Supplementary Note: Sequential mutation of a nanobody against a DUF4279 domain-containing protein

The target is a DUF4279 domain-containing protein from Bacteroidota.

Target sequence: MKYQNLYIDFEPSWETYNKVTEIIGRIPQKHEKSEFDETNEPSTWWLQLLEDEENDIYVDFINVFMDLLEPKFDKLKNIGIEKENILIWLVYEYEQQCALGFNPKELERLGKNGIALNIDCHERRK

Starting nanobody, numbered sequentially along the chain: DVQLQESGGGLVQAGGSLRLSCAASGSIIRFLEVGWWRQAPGKEREFVARITIARRTTLADSVKGRFTISIDSAENTLALQMNRLKPEDTAVYYCFAYDKGNYWGQGTQVTVSS

The two are predicted to dock like this:
């Protein structure tokens, strides 16, 4: 099973959270109140592209997320969101082995824009 | 679902240091927030430190400059380095993690003698 997530992190603020929604133009994953934080101001805005529990299909998530982000970096910066606050994650729950590959143009695109790729590759619980 | 286990508590003299660790049964690096709370006898639980998925840290004013929060992804642990400890830091320290659910550790006692 593979999950592809984009995270945007900021100082806790509903104002910033709502501005990110407007700038990105996508409805984020639902924010749930933390039982440990009475203020309930979100510090993370995030999207998940695909959850495929039955097939290990590759989605071109790097280009999908970069298409959303590249035209918006200046607007995000204007509200205090730097590229270090933007994270792309691949979560891969494998059954026997975790084999991953990325083409050079996707890696070049991430590197030129200063956006990190983060990978959590772990064995599925039996 | 997610299990958290603290370690590293104990007795220390004022001015000393301790390092707390929190081990997670799931991958600690995927939580939206992980951190530390503490509770002194007869007091409400208070926030100590937190680190977000983007590695943004926040510390309570009472511990800024003395405590450091970090994640060791290779060990799959959350750490709290506590320096220049004061008797006021005496408490049970709890690891917490947040994503869609809220998860608490069992707590570890820190006692700072004068």
């Amino acid at each position: 099973m593979k999950y592809q997530n984009l995270y945007i992190d900021f100082e806790p603020s509903w104002e910033t959270y709502n501005k990110v929604t407007e700038i990105i133009g996508r409805i984020p994953q639902k924010h749930e109140k933390s039982e440990f934080d009475e203020t309930n101001e979100p510090s993370t805005w995030w999207l998940q592209l695909l959850e495929d529990e039955e097939n290990d299909i590759y989605v071109d998530f790097i280009n999908v997320f970069m298409d959303l982000l590249e035209p918006k970096f200046d607007k995000l910066k204007n509200i205090g969101i730097e590229k270090e606050n933007i994270l792309i994650w691949l979560v891969y729950e494998y059954e026997q082995q975790c084999a991953l590959g990325f083409n050079p143009k996707e890696l070049e695109r991430l590197g030129k824009n200063g956006i990190a790729l983060n990978i959590d590759c772990h064995e599925r619980r039996k | 679902d997610v299990q958290l286990q603290e370690s590293g508590g104990g007795l220390v003299q004022a001015g000393g240091s301790l390092r707390l660790s929190c081990a997670a049964s799931g991958s600690i690096i995927r939580f939206l927030e992980v951190g530390w709370w503490r509770q002194a006898p007869g007091k409400e639980r208070e926030f100590v430190a937190r680190i977000t998925i983007a590695r943004r840290t926040t510390l309570a004013d009472s511990v800024k400059g003395r405590f450091t929060i970090s994640i060791d992804s290779a060990e799959n642990t959350l750490a709290l380095q506590m320096n220049r400890l004061k008797p006021e830091d005496t408490a049970v320290y709890y690891c917490f993690a947040y994503d869609k659910g809220n998860y608490w550790g069992q707590g570890t006692q820190v006692t700072v003698s004068s």

All structures and outcomes below are computed, not measured, and experiments could show different effects on binding.

1. The template, meaning the best design so far, is at first the starting nanobody. Round 1 combines two CDR3 mutations, tyrosine 98 to histidine and asparagine 102 to glycine. Tyr98 hydrogen-bonds to the backbone of target Glu32 and lies against Lys33 and Ser34; Asn102 hydrogen-bonds to Ser34 and to the backbone of Glu35, and also touches Phe36. Following this pair, the target is predicted to be bound about as well as by the template, which stays unchanged. His98 keeps the Glu32 hydrogen bond and the Ser34 contact, while Gly102 retains only a marginal contact with Phe36. Histidine, also aromatic and polar, probably substitutes well for tyrosine here.

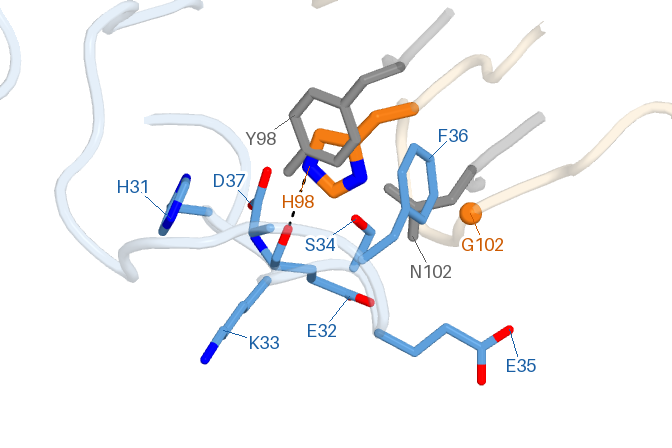
Close-up of tyrosine 98 to histidine and asparagine 102 to glycine, with the old side chains in gray, the new ones in orange and target residues including Glu32, Ser34 and Phe36 in blue. Throughout, dashed lines are the polar contacts of just the one model drawn; the description keeps to bonds found in a majority of the models.

2. Round 2 combines arginine 50 to glycine in CDR2 with tyrosine 103 to asparagine in CDR3. Arg50 makes only slight contact with target Pro12, and Tyr103 has no lasting contact with the target. Consider the two together, which are predicted to worsen binding severely; the template is kept. The model finds no reliable placement for the variant, so there are no new contacts to read. The old contacts are too slight to explain so large a loss, and the pair does not show which mutation is responsible.

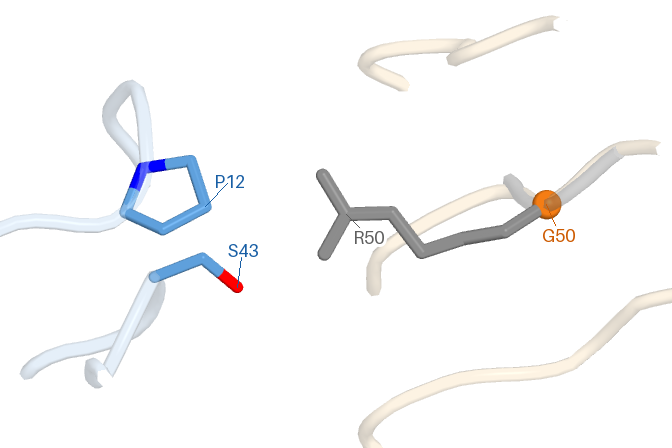
Close-up of arginine 50 to glycine, with the variant laid onto the earlier design's pose beside target Pro12 and Ser43.

3. Round 3 pairs arginine 56 to tyrosine in CDR2 with tyrosine 98 to threonine in CDR3. Arg56 forms salt bridges with target Asp9 and Glu11 and lies against Asp9 and Phe10; Tyr98 holds the Glu32 backbone and touches Lys33 and Ser34. Introduced into the binder, the pair gives a predicted affinity that is compromised, and neither mutation is carried forward. The complex is not modelled with confidence, so the contacts cannot divide the blame. Threonine is much smaller than tyrosine, which may cost contact around Glu32.

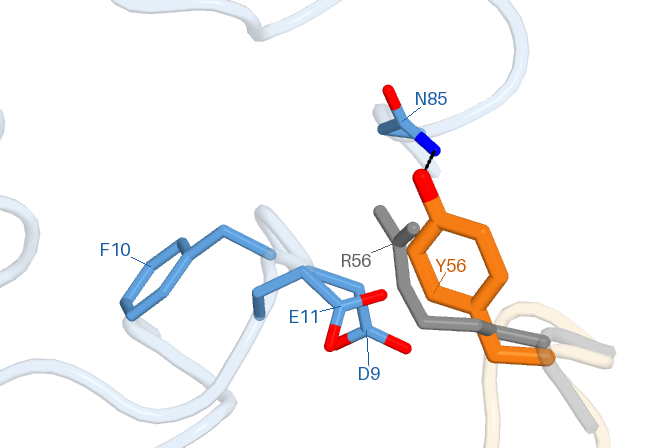
Close-up of arginine 56 to tyrosine, with target Asp9, Phe10, Glu11 and Asn85.

4. Round 4 makes one mutation in CDR1, leucine 32 to methionine. Leu32 rests against target Tyr7. Following this mutation, the target is predicted to be bound better than by the template, and Met32 is carried forward. Met32 still touches Tyr7 and now also reaches Thr44 and Trp46. Elsewhere, Arg30 gains contact with Trp89, and Arg56 shifts its packing from Asp9 and Phe10 to Glu11. The likely reason is that methionine is longer and more flexible than leucine, yet still hydrophobic.

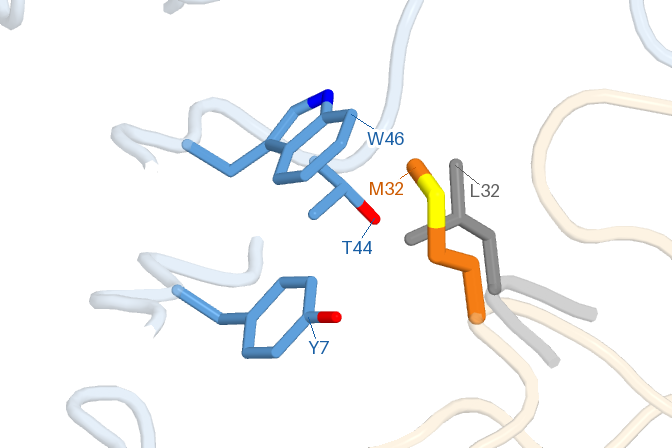
Close-up of leucine 32 to methionine, with target Tyr7, Thr44 and Trp46.

5. Round 5 combines isoleucine 29 to alanine in CDR1 with tyrosine 98 to histidine in CDR3. Ile29 sits against target Trp89; Tyr98 hydrogen-bonds to the backbone of Glu32 and touches Glu32, Lys33 and Ser34. Consider the two together, which are predicted to improve binding; both are carried forward. Ala29 keeps its contact with Trp89, and His98 keeps the hydrogen bond while exchanging Lys33 for Phe36. Histidine evidently preserves the polar and aromatic character of the position in the model, but the gain cannot be assigned to either mutation.

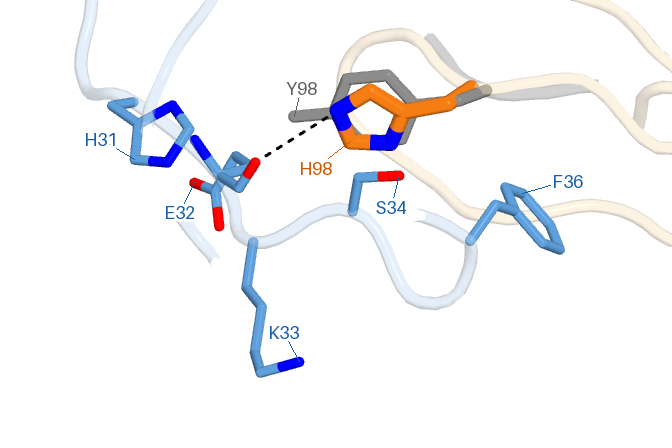
Close-up of tyrosine 98 to histidine, with target residues including Glu32, Lys33, Ser34 and Phe36.

6. Round 6 combines arginine 56 to histidine in CDR2 with phenylalanine 96 to arginine in CDR3. Arg56 forms salt bridges with target Asp9 and Glu11 and hydrogen-bonds to the backbone of Phe10; Phe96 lies against Phe36. Introduced into the binder, the pair gives a predicted affinity that is compromised, and the template stands. His56 makes only faint contact with Asp9 and Asn85. Arg96 still touches Phe36 and adds a salt bridge with Glu35, which may not make up for what the shorter histidine gives away at position 56.

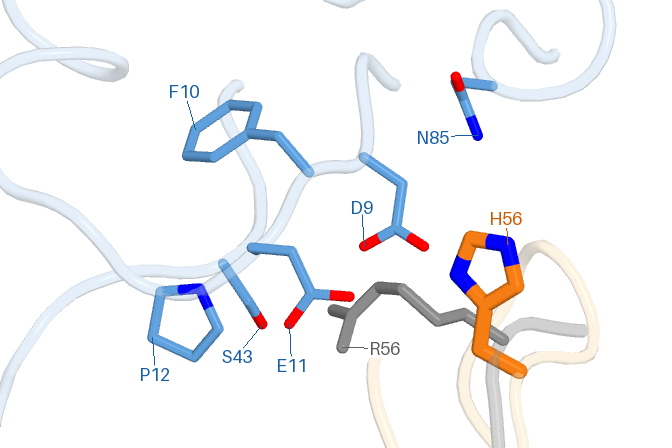
Close-up of arginine 56 to histidine, with target residues including Asp9, Phe10, Glu11 and Asn85.

7. Round 7 makes a single CDR2 mutation, arginine 56 to alanine. In the template, Arg56 pairs with target Asp9 and Glu11 and hydrogen-bonds to the backbone of Phe10. Following this mutation, the target is predicted to be bound worse than by the template, and Arg56 is retained. Ala56 has no lasting contact with the target. New hydrogen bonds from Gln3 to Arg125 and from the backbone of Ser27 to Asp120 do not rescue the design. Alanine probably fails because it is both small and uncharged, leaving nothing to fill the place of arginine.

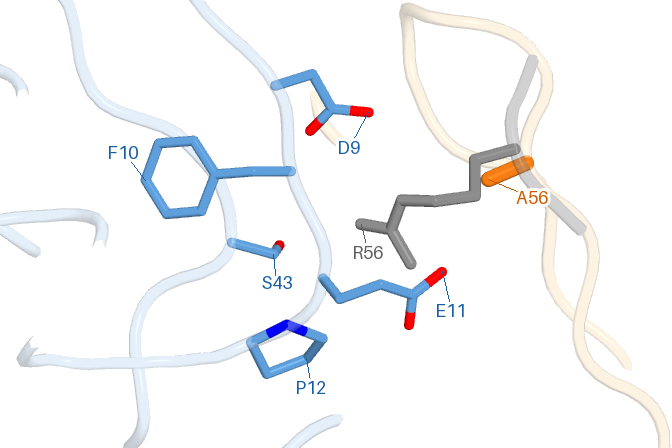
Close-up of arginine 56 to alanine, with target residues including Asp9, Phe10 and Glu11.

8. Round 8 makes a single CDR3 mutation, histidine 98 to leucine. His98 hydrogen-bonds to the backbone of target Glu32 and touches Glu32, Ser34 and Phe36. Consider this mutation, which is predicted to worsen binding; His98 remains in the template. Leu98 touches only Glu32. A leucine side chain cannot form hydrogen bonds, which probably accounts for at least part of the loss.

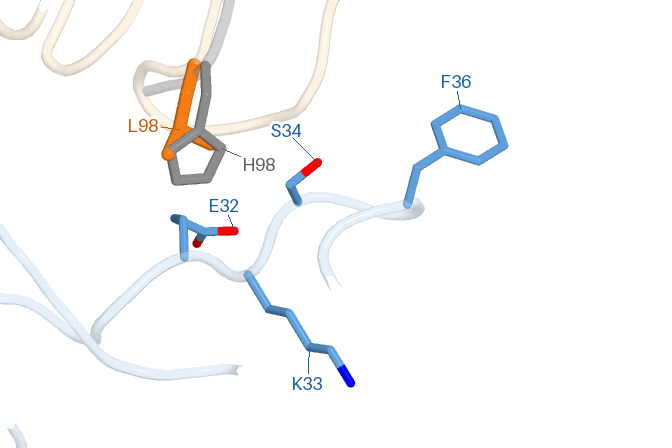
Close-up of histidine 98 to leucine, with target Glu32, Lys33, Ser34 and Phe36.

9. Round 9 returns to CDR1 with methionine 32 to arginine. Met32 lies against target Tyr7, Thr44 and Trp46. Introduced into the binder, the mutation gives a predicted affinity that is roughly conserved, and the template keeps Met32. Arg32 touches the same three residues and adds a salt bridge with Glu32, while Lys100 gains contact with Glu32. The long arginine side chain probably covers the same surface as methionine, though the added salt bridge brings no clear benefit.

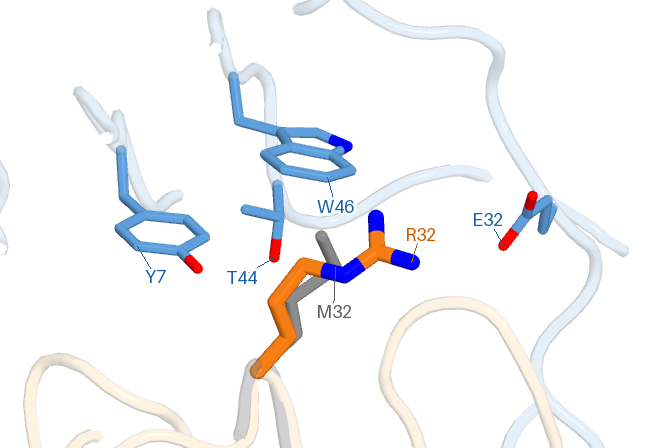
Close-up of methionine 32 to arginine, with target Tyr7, Glu32, Thr44 and Trp46.

10. Round 10 makes one CDR3 mutation, aspartate 99 to threonine. Asp99 has only a weak contact with target Glu32. Following this mutation, the target is predicted to be bound about as well as by the template, which is left as it is. Thr99 has no lasting contact with the target. Elsewhere, Arg30 gains contact with Val91 and Lys100 loses its contact with Trp46. The small effect fits a side chain that contributes little to the interface.

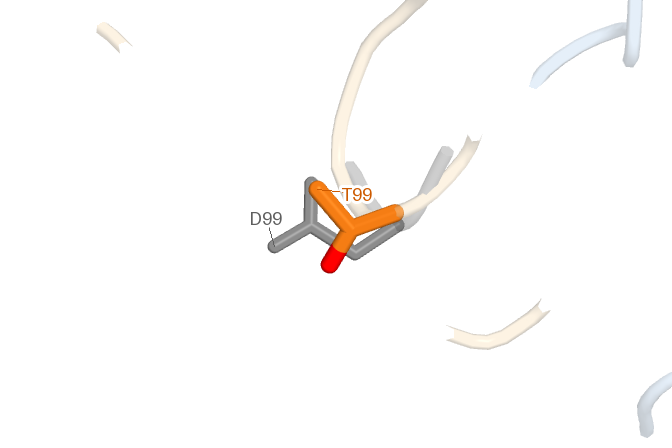
Close-up of aspartate 99 to threonine, where no target residue is close enough to be drawn.

11. Round 11 combines arginine 56 to glutamate in CDR2 with lysine 100 to leucine in CDR3. Arg56 forms salt bridges with target Asp9 and Glu11 and hydrogen-bonds to the Phe10 backbone; Lys100 lies against Trp46. Consider the two together, which are predicted to worsen binding severely; the template is unchanged. The model no longer places the binder dependably. Glutamate would bring negative charge towards Asp9 and Glu11, a likely source of repulsion, but the share due to leucine 100 is unknown.

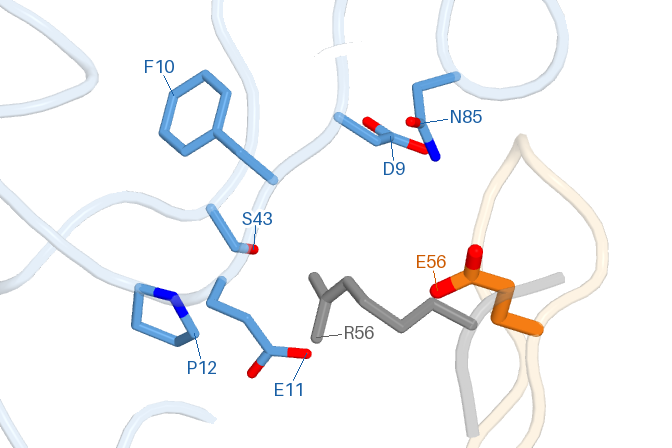
Close-up of arginine 56 to glutamate, with target residues including Asp9, Phe10, Glu11 and Asn85.

12. Round 12 combines serine 27 to asparagine in CDR1 with arginine 56 to tyrosine in CDR2. Ser27 touches target Asp120; Arg56 forms the salt bridges with Asp9 and Glu11 and the hydrogen bond to the Phe10 backbone. Introduced into the binder, the pair gives a predicted affinity that is improved, and both mutations are carried forward. Asn27 makes only light contact with Trp89 and Asp120. Tyr56 lies against Asp9, Phe10, Glu11 and Asn85, and the backbones of Ile53 and Ala54 gain hydrogen bonds to Asp9. The broad aromatic side chain of tyrosine may compensate for the lost charge, although the pair does not isolate its effect.

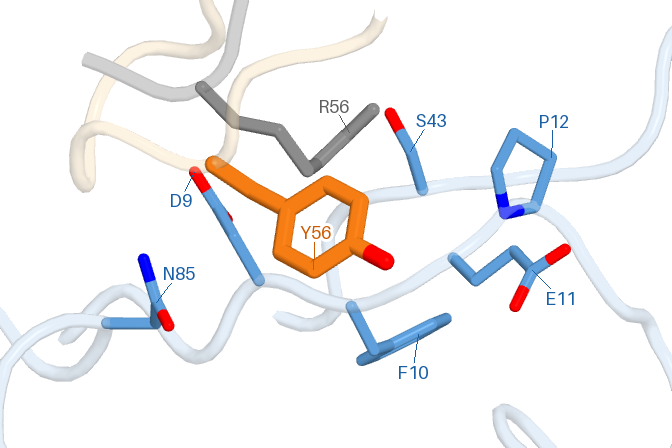
Close-up of arginine 56 to tyrosine, with target residues including Asp9, Phe10, Glu11 and Asn85.

13. Round 13 makes a single CDR1 mutation, methionine 32 to aspartate. Met32 lies against target Tyr7, Thr44 and Trp46. Following this mutation, the target is predicted to be bound far worse than by the template, which keeps Met32. Asp32 retains only weak contact with Tyr7 and Thr44, and the backbones of Ala54 and Arg55 lose hydrogen bonds to Asn85. Several contacts appear elsewhere, including one from Tyr56 to Glu11, without offsetting the damage. Aspartate is probably too short to cover the surface that methionine reaches.

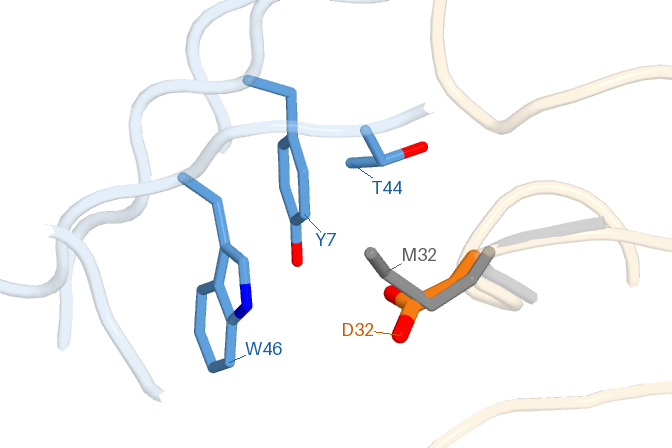
Close-up of methionine 32 to aspartate, with target Tyr7, Thr44 and Trp46.

14. Round 14 changes CDR2 alone, with arginine 50 to asparagine. Arg50 makes slight contact with target Pro12 and Ser43. Consider this mutation, which is predicted to worsen binding severely; Arg50 stays in the template. No trustworthy arrangement of the complex emerges. As in round 2, the modest contacts of Arg50 do not explain the size of the loss, but here the mutation acts alone.

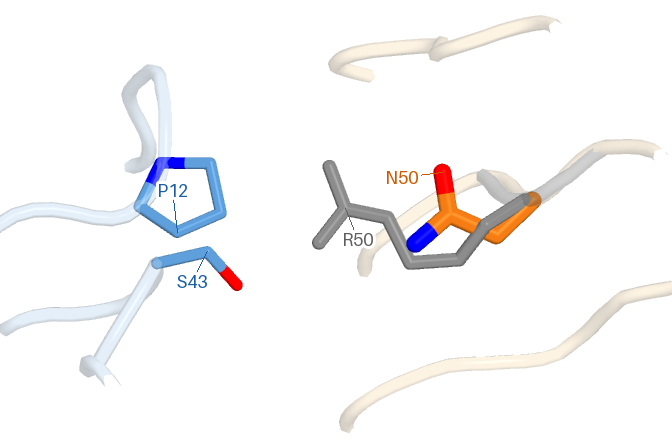
Close-up of arginine 50 to asparagine, with the variant laid onto the earlier design's pose beside target Pro12 and Ser43.

15. Round 15 combines asparagine 27 to isoleucine in CDR1 with alanine 54 to isoleucine in CDR2. Asn27 has light contact with target Trp89 and Asp120. The backbone of Ala54 hydrogen-bonds to Asp9 and Asn85, and the residue lies against Asp9, Asn85 and Ile86. Introduced into the binder, the pair gives a predicted affinity that is severely compromised, and the template is retained. The binding pose becomes uncertain. Isoleucine is much bulkier than alanine and may not fit at position 54, though the two mutations are not separated.

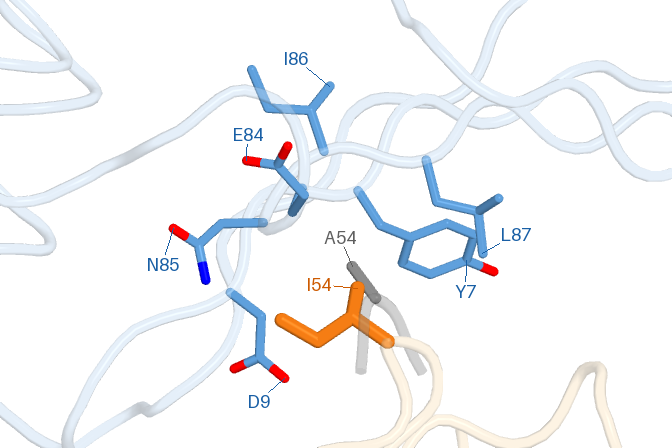
Close-up of alanine 54 to isoleucine, with target residues including Asp9, Asn85 and Ile86.

16. Round 16 combines threonine 52 to tyrosine in CDR2 with histidine 98 to leucine in CDR3. Thr52 hydrogen-bonds to target Asp9 and lies against it; His98 hydrogen-bonds to the Glu32 backbone and touches Ser34. Following this pair, the target is predicted to be bound far worse than by the template, which does not change. The model gives no dependable interface. Leucine 98 is already unfavorable alone in round 8, and the much larger tyrosine may disturb the close contact with Asp9.

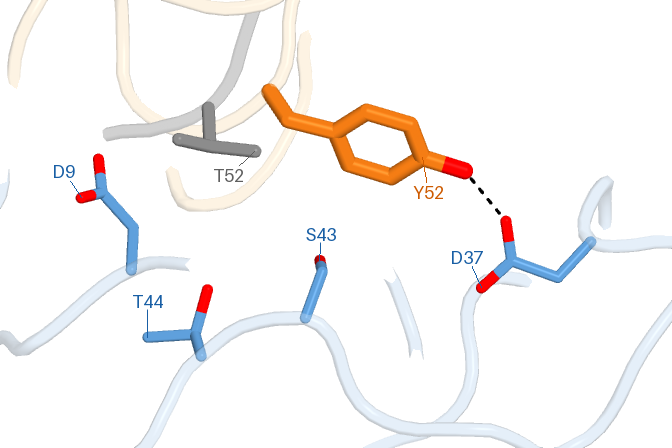
Close-up of threonine 52 to tyrosine, with target residues including Asp9, Ser43 and Thr44.

17. Round 17 combines two neighboring CDR3 mutations, histidine 98 to isoleucine and aspartate 99 to arginine. His98 hydrogen-bonds to the backbone of target Glu32 and touches Ser34, while Asp99 only grazes Glu32. Consider the two together, which are predicted to worsen binding severely; neither is accepted. The predicted complex is again unreliable. Isoleucine, like leucine, cannot supply the side-chain hydrogen bond of histidine, but the contribution of arginine 99 remains unresolved.

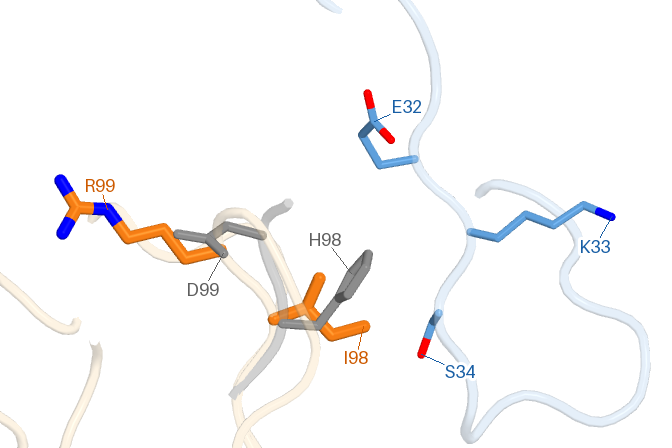
Close-up of histidine 98 to isoleucine and aspartate 99 to arginine, with the variant laid onto the earlier design's pose beside target Glu32, Lys33 and Ser34.

The best design overall is the one from round 12. It carries serine 27 to asparagine, isoleucine 29 to alanine, leucine 32 to methionine, arginine 56 to tyrosine and tyrosine 98 to histidine, and is predicted to bind far better than the starting nanobody, through an interface modelled with moderate confidence.

Final nanobody: DVQLQESGGGLVQAGGSLRLSCAASGNIARFMEVGWWRQAPGKEREFVARITIARYTTLADSVKGRFTISIDSAENTLALQMNRLKPEDTAVYYCFAHDKGNYWGQGTQVTVSS

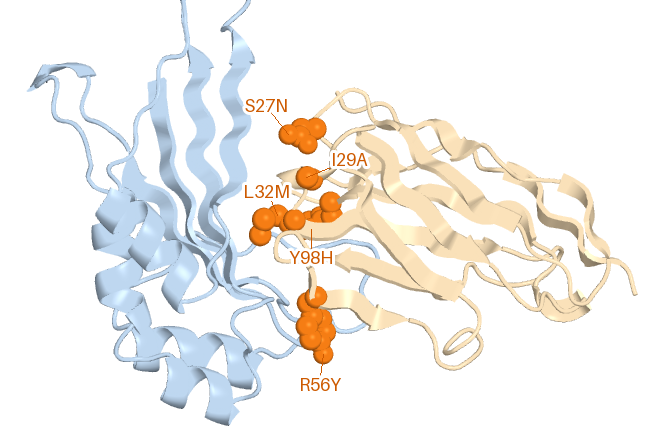
The whole final complex, with the target in pale blue, the binder in pale orange and the side chains that differ from the start as orange spheres.

What this target wants from a binder

The predictions favor a long side chain at binder position 32, able to cover target Tyr7, Thr44 and Trp46. Methionine serves well and arginine is tolerated, whereas short, acidic aspartate is strongly disfavored. At position 98, they favor an aromatic residue that can hydrogen-bond to the Glu32 backbone, as tyrosine and histidine do. Leucine is unfavorable there even alone; threonine and isoleucine appear only in losing pairs.

Position 56 faces Asp9, Phe10 and Glu11. Arginine suits the acids, and tyrosine can replace it with broad contact, though its success comes alongside asparagine 27. Alanine is too little, and histidine and glutamate also look poor, each with a second mutation present. Thr52 and Ala54 sit close to Asp9, where small residues seem preferable to bulky ones, although neither position is changed alone.

Arg50 is best kept, even though its contacts do not show why. Position 99 tolerates threonine and appears less critical. Arg30, paired with Asp120, and Trp37 and Trp104, both against Phe36, also belong to the final interface, but no round changes them, so their importance remains an inference.